# Design review: a minibinder against a bacterial HTH arsR-type domain-containing protein

The target is a bacterial HTH arsR-type domain-containing protein.

Target sequence: MAVKLKALADPVRLRLFSAIASHAGGEACVCDVSAGLEVSQPTVSHHLKVLRDAGLLTSERRASWVYYAVVPDALASLSVLLGAVADTVGLPA

Starting binder sequence: SKIMDMIARLEVKARRIFRILTSGSKVSPMPIGVKITLRYLRNLLNDLKVGYIAGRSIYSDDELEEILEALGEVFDKFEKEVKKEKRRVNQ

In silico complex, binder last:
């Protein structure tokens, strides 16, 4: 959990995570989330990999693009043992 | 306790950020994702609180302190970004 939160403690990564979390269909490619940012696509791709490696995002290659999605329970507390079976706290209402 | 004090301070920070996001009649359309992310973080904080109080936390006290410190850093970065965006729109 602390590693995931440290990955989010960055202005660019916060905006990227937030953009993906709100994206229609629950997933977004680098091209979709880099629009309107002040950073280059290689920099965006680096930040997305940091978020993925921390366990906050999954990625899937589709043809020439990589799509990222928020892991449903990434920020769900694991202090409740029964929560590991259910998806009750994976996404906001 | 120290953990409960840390949780209480984080709850204050989260309420302050939410107030900034929702204040004013003519505010920037903050990305809906920022509100969603803040809700995830508040839900996490509440789950950590409930689990700690109930004695059901899977984290040691040292681990929980580290998590709460990191969550505080996230809230601080969030507040800066929300304030920066609010000033940009209001100018």
């Amino acid at each position: 959990m602390a590693v995931k939160l440290k990955a989010l403690a960055d202005p660019v990564r916060l905006r990227l995570f937030s953009a993906i979390a709100s994206h229609a269909g629950g997933e977004a490619c680098v091209c979709d989330v880099s629009a309107g940012l002040e950073v280059s696509q290689p920099t965006v791709s680096h930040h997305l990999k940091v978020l993925r490696d921390a366990g906050l995002l999954t990625s899937e290659r589709r043809a020439s693009w990589v799509y990222y999605a928020v892991v449903p329970d990434a920020l769900a507390s694991l202090s409740v043992l029964l929560g590991a079976v259910a998806d009750t706290v994976g996404l906001p209402a | 306790s120290k953990i409960m004090d840390m949780i209480a301070r984080l709850e204050v920070k989260a309420r302050r950020i939410f107030r900034i996001l929702t204040s004013g009649s003519k505010v920037s359309p903050m990305p809906i994702g920022v509100k969603i992310t803040l809700r995830y973080l508040r839900n996490l904080l509440n789950d950590l609180k409930v689990g700690y109080i109930a004695g059901r936390s899977i984290y040691s006290d040292d681990e929980l302190e580290e998590i709460l410190e990191a969550l505080g850093e996230v809230f601080d970065k969030f507040e800066k970004e929300v304030k920066k965006e609010k000033r940009r729109v209001n100018q």

All structures and binding effects here are computed rather than measured, and may be mistaken.

## The binder's loop and the flanking helices

Trial 1 makes I58Q in the starting design, which is the first template (the best design so far). Judged against that template, the substitution confers diminished predicted binding. Ile58 lies in the binder's loop between helices 2 and 3, where it rests against target Leu78. The variant cannot be placed reliably on the target, so its new contacts are unknown. A polar amide is plausibly a poorer partner for leucine than the hydrocarbon it replaces.

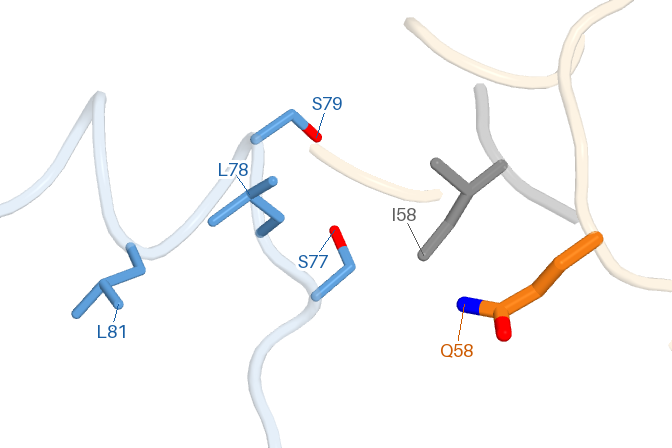
I58Q near target Ser77, Leu78, Ser79 and Leu81, with the old side chain in gray, the new one in orange and target residues in blue. In every panel, a dashed line is a polar contact in that particular model; some don't hold up in repeat predictions, and the text doesn't count them.

Trial 2 makes E66K, after which predicted binding deteriorates sharply. In the template, Glu66 on binder helix 3 touches target Ala2 and forms a salt bridge with target Lys6. No dependable structure emerges for the variant complex, but reversing the charge probably turns attraction to Lys6 into repulsion.

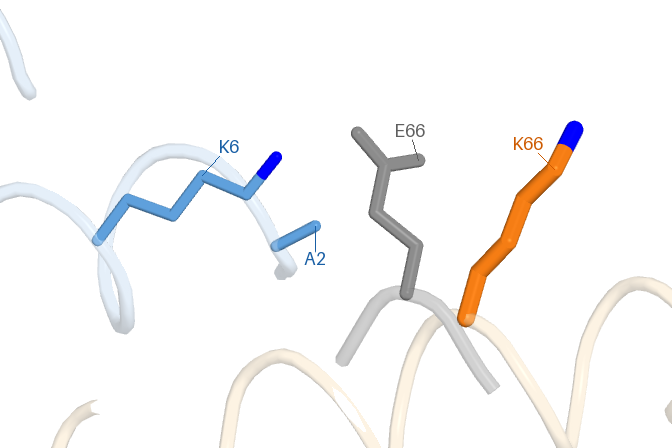
E66K with target Ala2 and Lys6.

Trial 3 combines R39K+D47F. Versus the template, this variant is predicted to be much the weaker binder. Both positions are on binder helix 2: Arg39 has no persistent target contact, while Asp47 lies against target Ser77 and makes a backbone hydrogen bond with target Ser79. The variant's binding mode is uncertain. A bulky ring may fit poorly beside these small polar residues, but the loss cannot be assigned to either substitution alone.

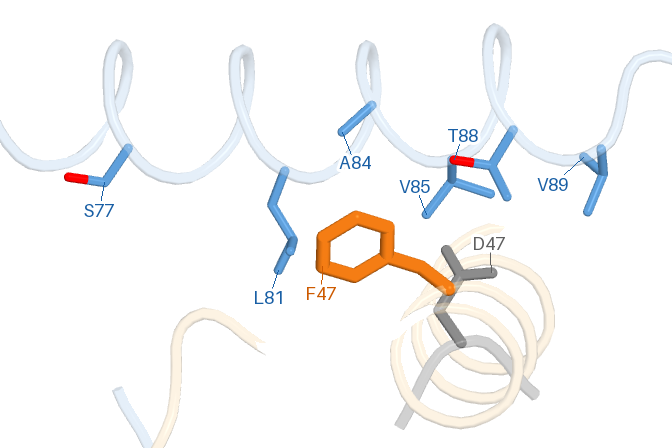
D47F with target Ser77, Leu81, Ala84 and Val85 among the residues drawn.

Trial 4 tests V74Y, which is classified as strongly affinity-reducing in the prediction. Val74, on binder helix 3, nestles among target Leu5, Leu8 and Ala9. A compact, branched side chain suits such close packing between helices. Tyrosine is probably too large for the space, although the variant yields no trustworthy pose in which to check this.

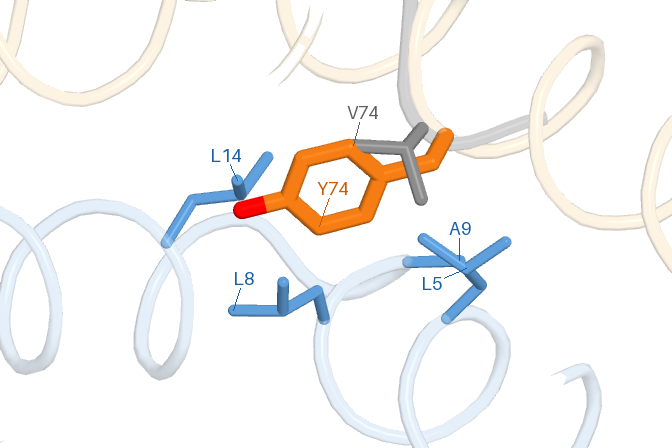
V74Y, laid onto the template's pose, with target Leu5, Leu8, Ala9 and Leu14.

Trial 5 assesses R56L, and its modelled binding is far weaker than the template's. Arg56, in the binder's loop, only grazes target Ser79 and Leu82, and the leucine variant has no well-defined position on the target. Such light contacts do not explain so large a loss. The arginine may help through overall charge or the shape of the loop.

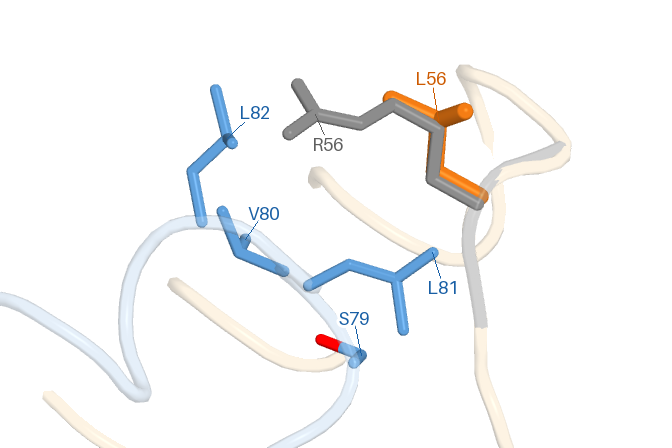
R56L, laid onto the template's pose, with target Ser79, Val80, Leu81 and Leu82.

Trial 6 introduces G33T+R39I, which confers greatly diminished predicted binding relative to the template. On binder helix 2, Gly33 skims target Ser18 and Ser22, and Arg39 has no regular partner. The variant complex is too uncertain to interpret. Threonine could crowd the close approach that glycine allows, or the arginine could matter indirectly. This trial and trial 3 both remove Arg39, but neither isolates it.

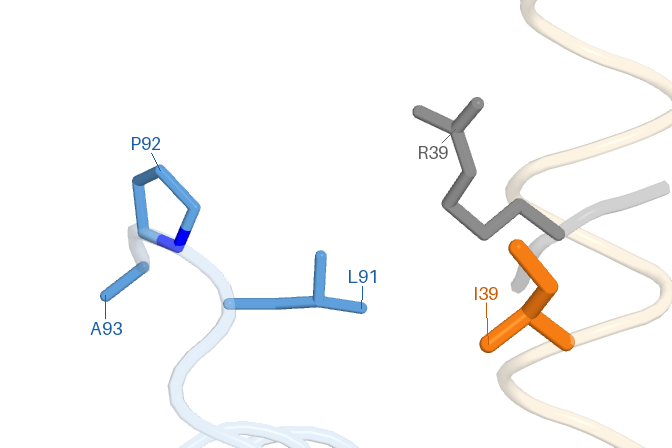
R39I with target Leu91, Pro92 and Ala93.

## The helical face against the target's N-terminal region

Trial 7 makes K77V, and predicted binding improves greatly. Lys77, on binder helix 3, contacts only target Ala9, whereas Val77 lies against target Ala9, Asp10 and Pro11. A short hydrophobic side chain appears to fit this turn between target helices better than a long, flexible, charged one. Elsewhere, binder Ala70 gains contact with target Ala2, and binder Glu66 loses its salt bridge to target Lys6, which suggests that this bridge is not indispensable. The K77V variant becomes the template.

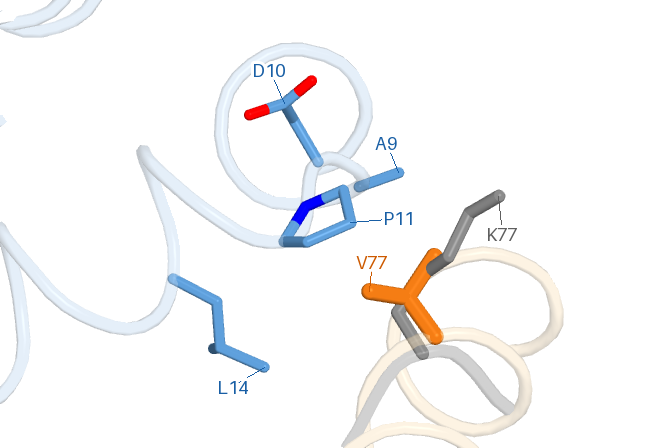
K77V with target Ala9, Asp10, Pro11 and Leu14.

Trial 8 introduces L44N. Versus the new template, this variant is expected to be the weaker binder. Leu44, on binder helix 2, makes hydrophobic contact with target Met1 and Leu5. Asn44 instead forms a hydrogen bond to the backbone of target Leu75, and binder Asp47 loses contact with target Ser77. The new bond apparently does not repay the lost packing, perhaps because an amide must give up bonds to water to enter the interface.

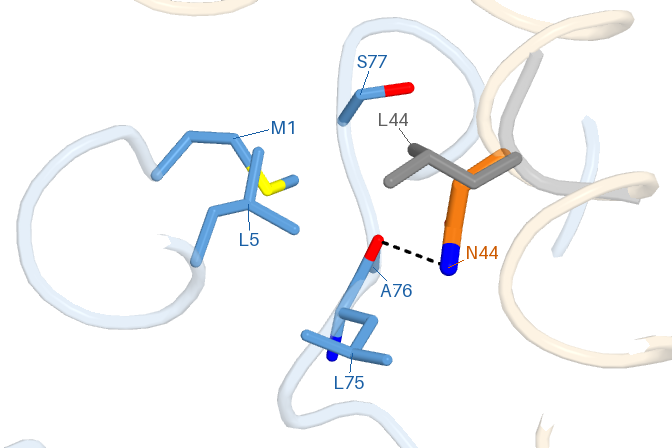
L44N with target Met1, Leu5, Leu75, Ala76 and Ser77.

Trial 9 pairs T37N+E66V, and the prediction classes the pair as strongly affinity-reducing. Thr37, on binder helix 2, sits against target Phe17 and hydrogen-bonds to target Ser18. Asn37 keeps both interactions and adds packing against Ser18. Binder Glu66 contacts target Ala2, which Val66 hardly reaches. These modest changes do not account well for the size of the loss, and neither substitution is isolated. A broken salt bridge to target Lys6 is not the explanation, since this template already lacks it.

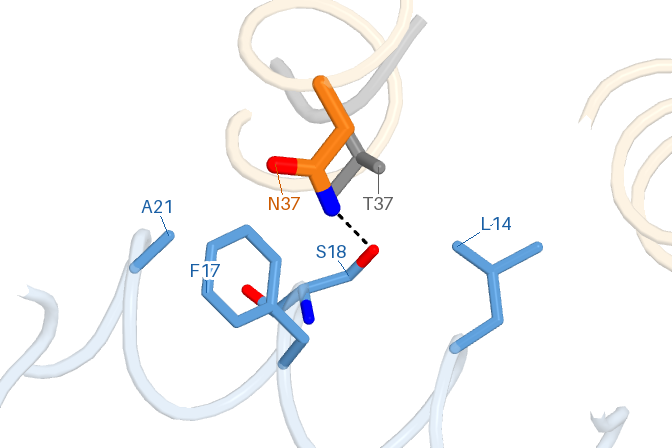
T37N with target Leu14, Phe17, Ser18 and Ala21.

Trial 10 assesses V34F+K35S, whose computed binding is stronger than the template's. On binder helix 2, Val34 only brushes target Ser18, whereas Phe34 lies against both Arg15 and Ser18 of the target. Binder position 35 has no lasting contact as either lysine or serine. Binder Glu66 also regains its salt bridge to target Lys6, and binder Glu81 gains a backbone hydrogen bond with target Arg15.

An aromatic ring offers a broad surface for an arginine side chain to lie along, which makes Phe34 the more visible explanation, but its effect cannot be separated from that of Ser35. Both substitutions join K77V in the template.

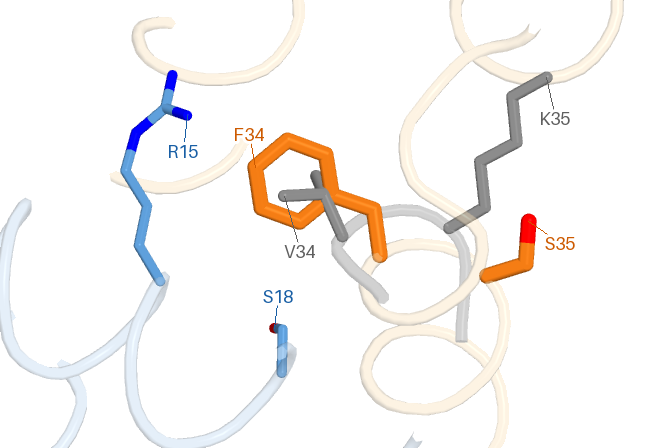
V34F+K35S with target Arg15 and Ser18.

## Binder position 47 and the hydrophobic face of helix 3

Trial 11 makes G33A+D47N, which, judged against the template, confers no appreciable change in predicted binding. Binder Ala33 settles against target Ser18, which the glycine only skims. Binder Asp47 contacts target Ser79 and Val80 in this template, while Asn47 has just glancing contact with target Leu78, Ser79 and Ala86. Binder Arg88 also comes close to the like-charged target Arg15. Small gains and losses may cancel, or each may matter little. Neither substitution is carried forward.

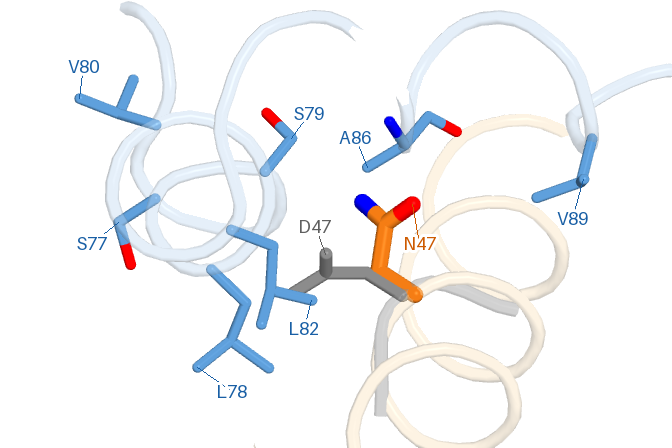
D47N with target Leu78, Ser79, Val80 and Ala86 among the residues drawn.

Trial 12 makes D47L, and predicted binding remains comparable. Binder Leu47 exchanges the aspartate's contacts with target Ser79 and Val80 for contacts with target Leu78 and Leu82. Leucine against leucine is chemically reasonable, yet it brings no evident advantage here, and the template keeps Asp47.

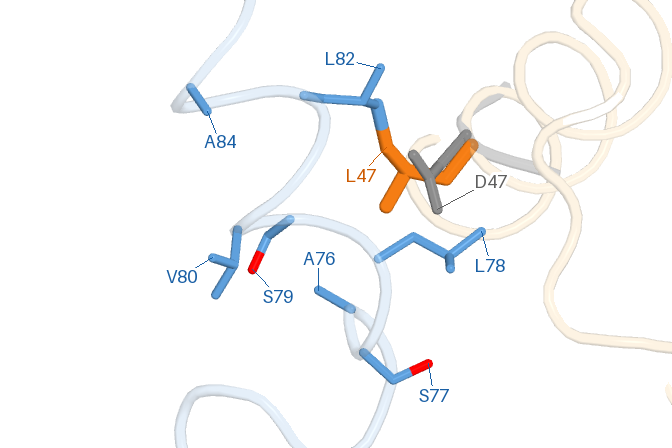
D47L with target Leu78, Ser79, Val80, Leu82 and their neighbours.

Trial 13 combines N43E+F78W, and this variant is predicted to be a weaker binder than the template. Position 43, on binder helix 2, makes no consistent target contact before or after. On binder helix 3, Trp78 rests on target Leu14 just as Phe78 does. Binder Phe34 gains contact with the same leucine, but binder Glu81 loses its backbone hydrogen bond with target Arg15. The larger ring may disturb the local fit, or the added negative charge may be unfavorable; the trial does not distinguish them.

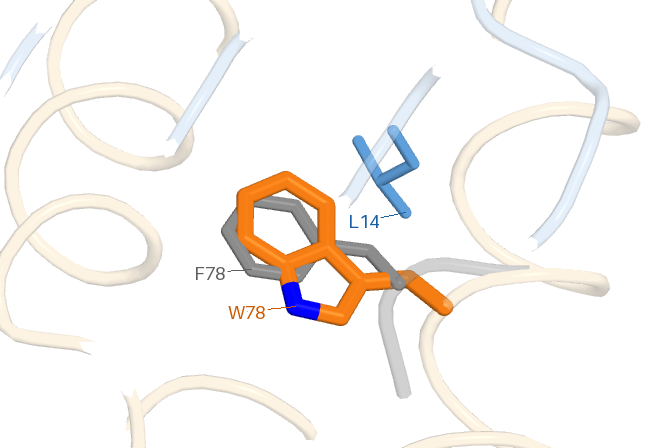
F78W with target Leu14.

Trial 14 tests D47E+V74S, whose computed classification is strongly affinity-reducing. Binder Glu47 keeps none of the aspartate's contacts. Binder Ser74 hydrogen-bonds to the backbone of target Leu5, in place of valine's packing against target Leu5, Leu8 and Ala9.

The binder also shifts on the target. Its Tyr40 picks up target Leu8 and Ala74, and its Val77 reaches target Leu14, while its Phe34, Leu44 and Glu66 lose their packing against target Arg15, Leu5 and Ala2, respectively. Removal of a hydrophobic anchor at position 74 is a plausible cause, consistent with that position's sensitivity in trial 4, though D47E may contribute.

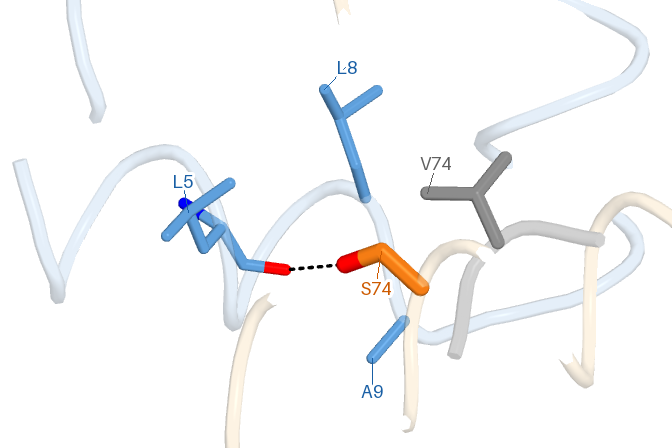
V74S with target Leu5, Leu8 and Ala9.

## The rim along helices 2 and 3

Trial 15 assesses N46D, and its modelled binding is on par with the template's. Neither side chain at this position on binder helix 2 holds a contact with the target, although the neighbouring binder Asp47 gains one with target Leu78. The extra negative charge seems to be tolerated, and the template stays as it is.

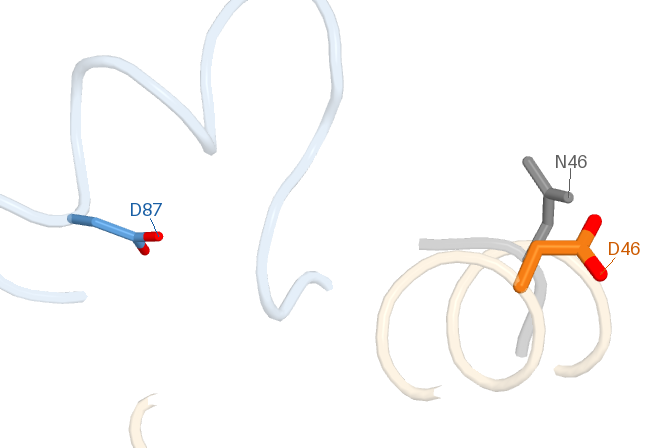
N46D with target Asp87.

Trial 16 introduces E73A, which confers essentially no change in predicted binding. On binder helix 3, Glu73 and Ala73 alike make only marginal contact with target Ala9. The carboxylate therefore appears to add little, even directly beside the closely packed binder Val74. The substitution is not retained.

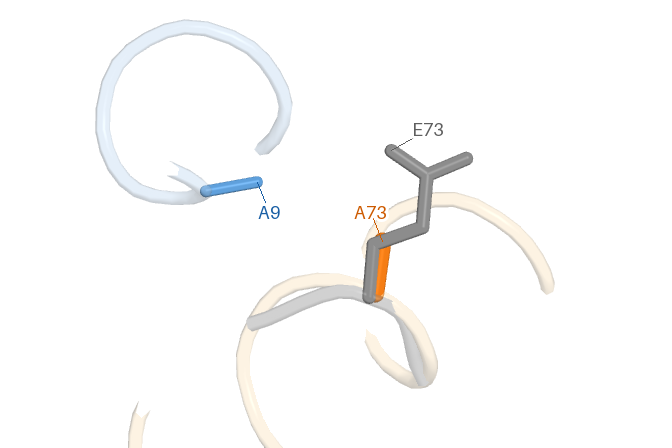
E73A with target Ala9.

Trial 17 makes D47N alone, and computed binding remains comparable to the template's. Binder Asn47 gives up the aspartate's contacts with target Ser79 and Val80 and only brushes target Leu81 and Val85. These partners differ from those of the same substitution in trial 11, suggesting that this edge of the interface is loosely defined. Asp47 stays.

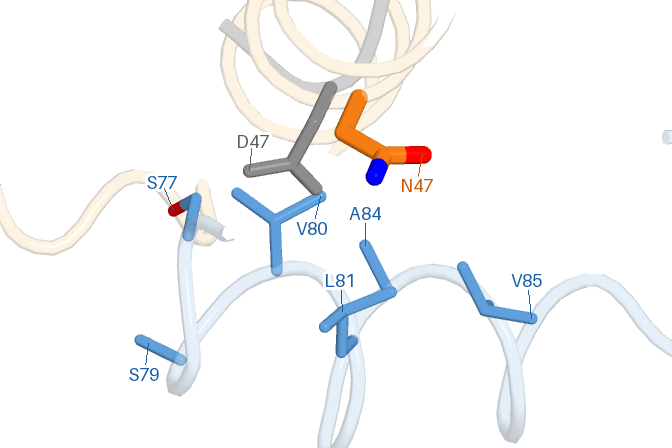
D47N with target Ser79, Val80, Leu81, Val85 and their neighbours.

Trial 18 introduces P31L. Versus the template, this variant is predicted to be the stronger binder. Neither proline nor leucine at this position on binder helix 2 makes a sustained target contact, so direct contacts do not explain the gain. Proline restricts the backbone and lacks an amide hydrogen, whereas leucine readily adopts a helical conformation. The substitution may therefore help this part of the helix present its neighbouring side chains. P31L is carried forward.

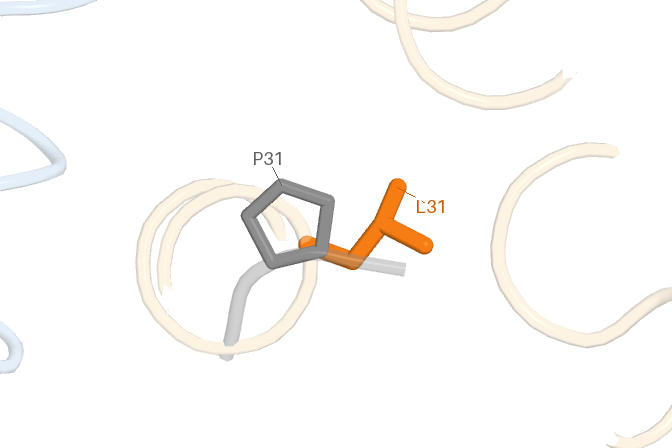
P31L, with no target residue near enough to be drawn.

## The whole interface

The best design overall carries P31L+V34F+K35S+K77V. It is predicted to bind far better than the starting design, and its interface is modelled with confidence.

Final binder sequence: SKIMDMIARLEVKARRIFRILTSGSKVSPMLIGFSITLRYLRNLLNDLKVGYIAGRSIYSDDELEEILEALGEVFDVFEKEVKKEKRRVNQ

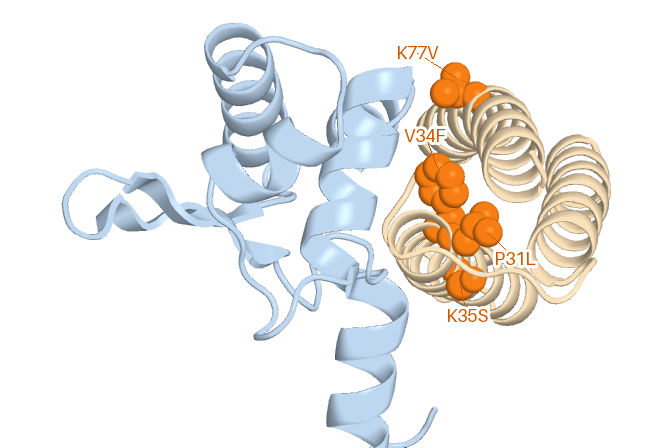
The final complex, with the target in pale blue, the binder in pale orange and the side chains that differ from the start as orange spheres.

The predictions favor a closely fitted hydrophobic face against the target's N-terminal region. Binder Leu44, Ala70, Leu71 and Val74 surround target Leu5, while binder Ile67 covers target Met1 and Ala2. Further along, binder Val77 spans target Ala9 to Pro11, and binder Phe78 meets target Leu14. Single substitutions support leucine over asparagine at binder position 44, valine over tyrosine at 74, and valine over lysine at 77.

Around that face, the favored design offers acidic side chains to the target's basic ones. Binder Glu66 pairs with target Lys6, and binder Glu81 and Glu85 form salt bridges with target Arg15, against which binder Met30 and Phe34 also lie. On binder helix 2, Thr37 and Tyr40 contact target Phe17, Thr37 hydrogen-bonds to target Ser18, and Ile36 meets target Ala21 and Ser22. Of these binder positions, only 66 is tested alone. The predictions also favor leucine over proline at binder position 31, and Phe34 together with Ser35.

There is some latitude at the binder's rim, where aspartate at 46, asparagine or leucine at 47, and alanine at 73 each leave predicted binding about the same. Light contact does not guarantee such freedom: the predictions favor keeping Arg56 along with Ile58 in the loop and, less certainly, Arg39. They argue against a positive charge at binder position 66, a bulky ring at 74, and trading hydrophobic packing at 44, and probably at 74, for a polar side chain's hydrogen bond.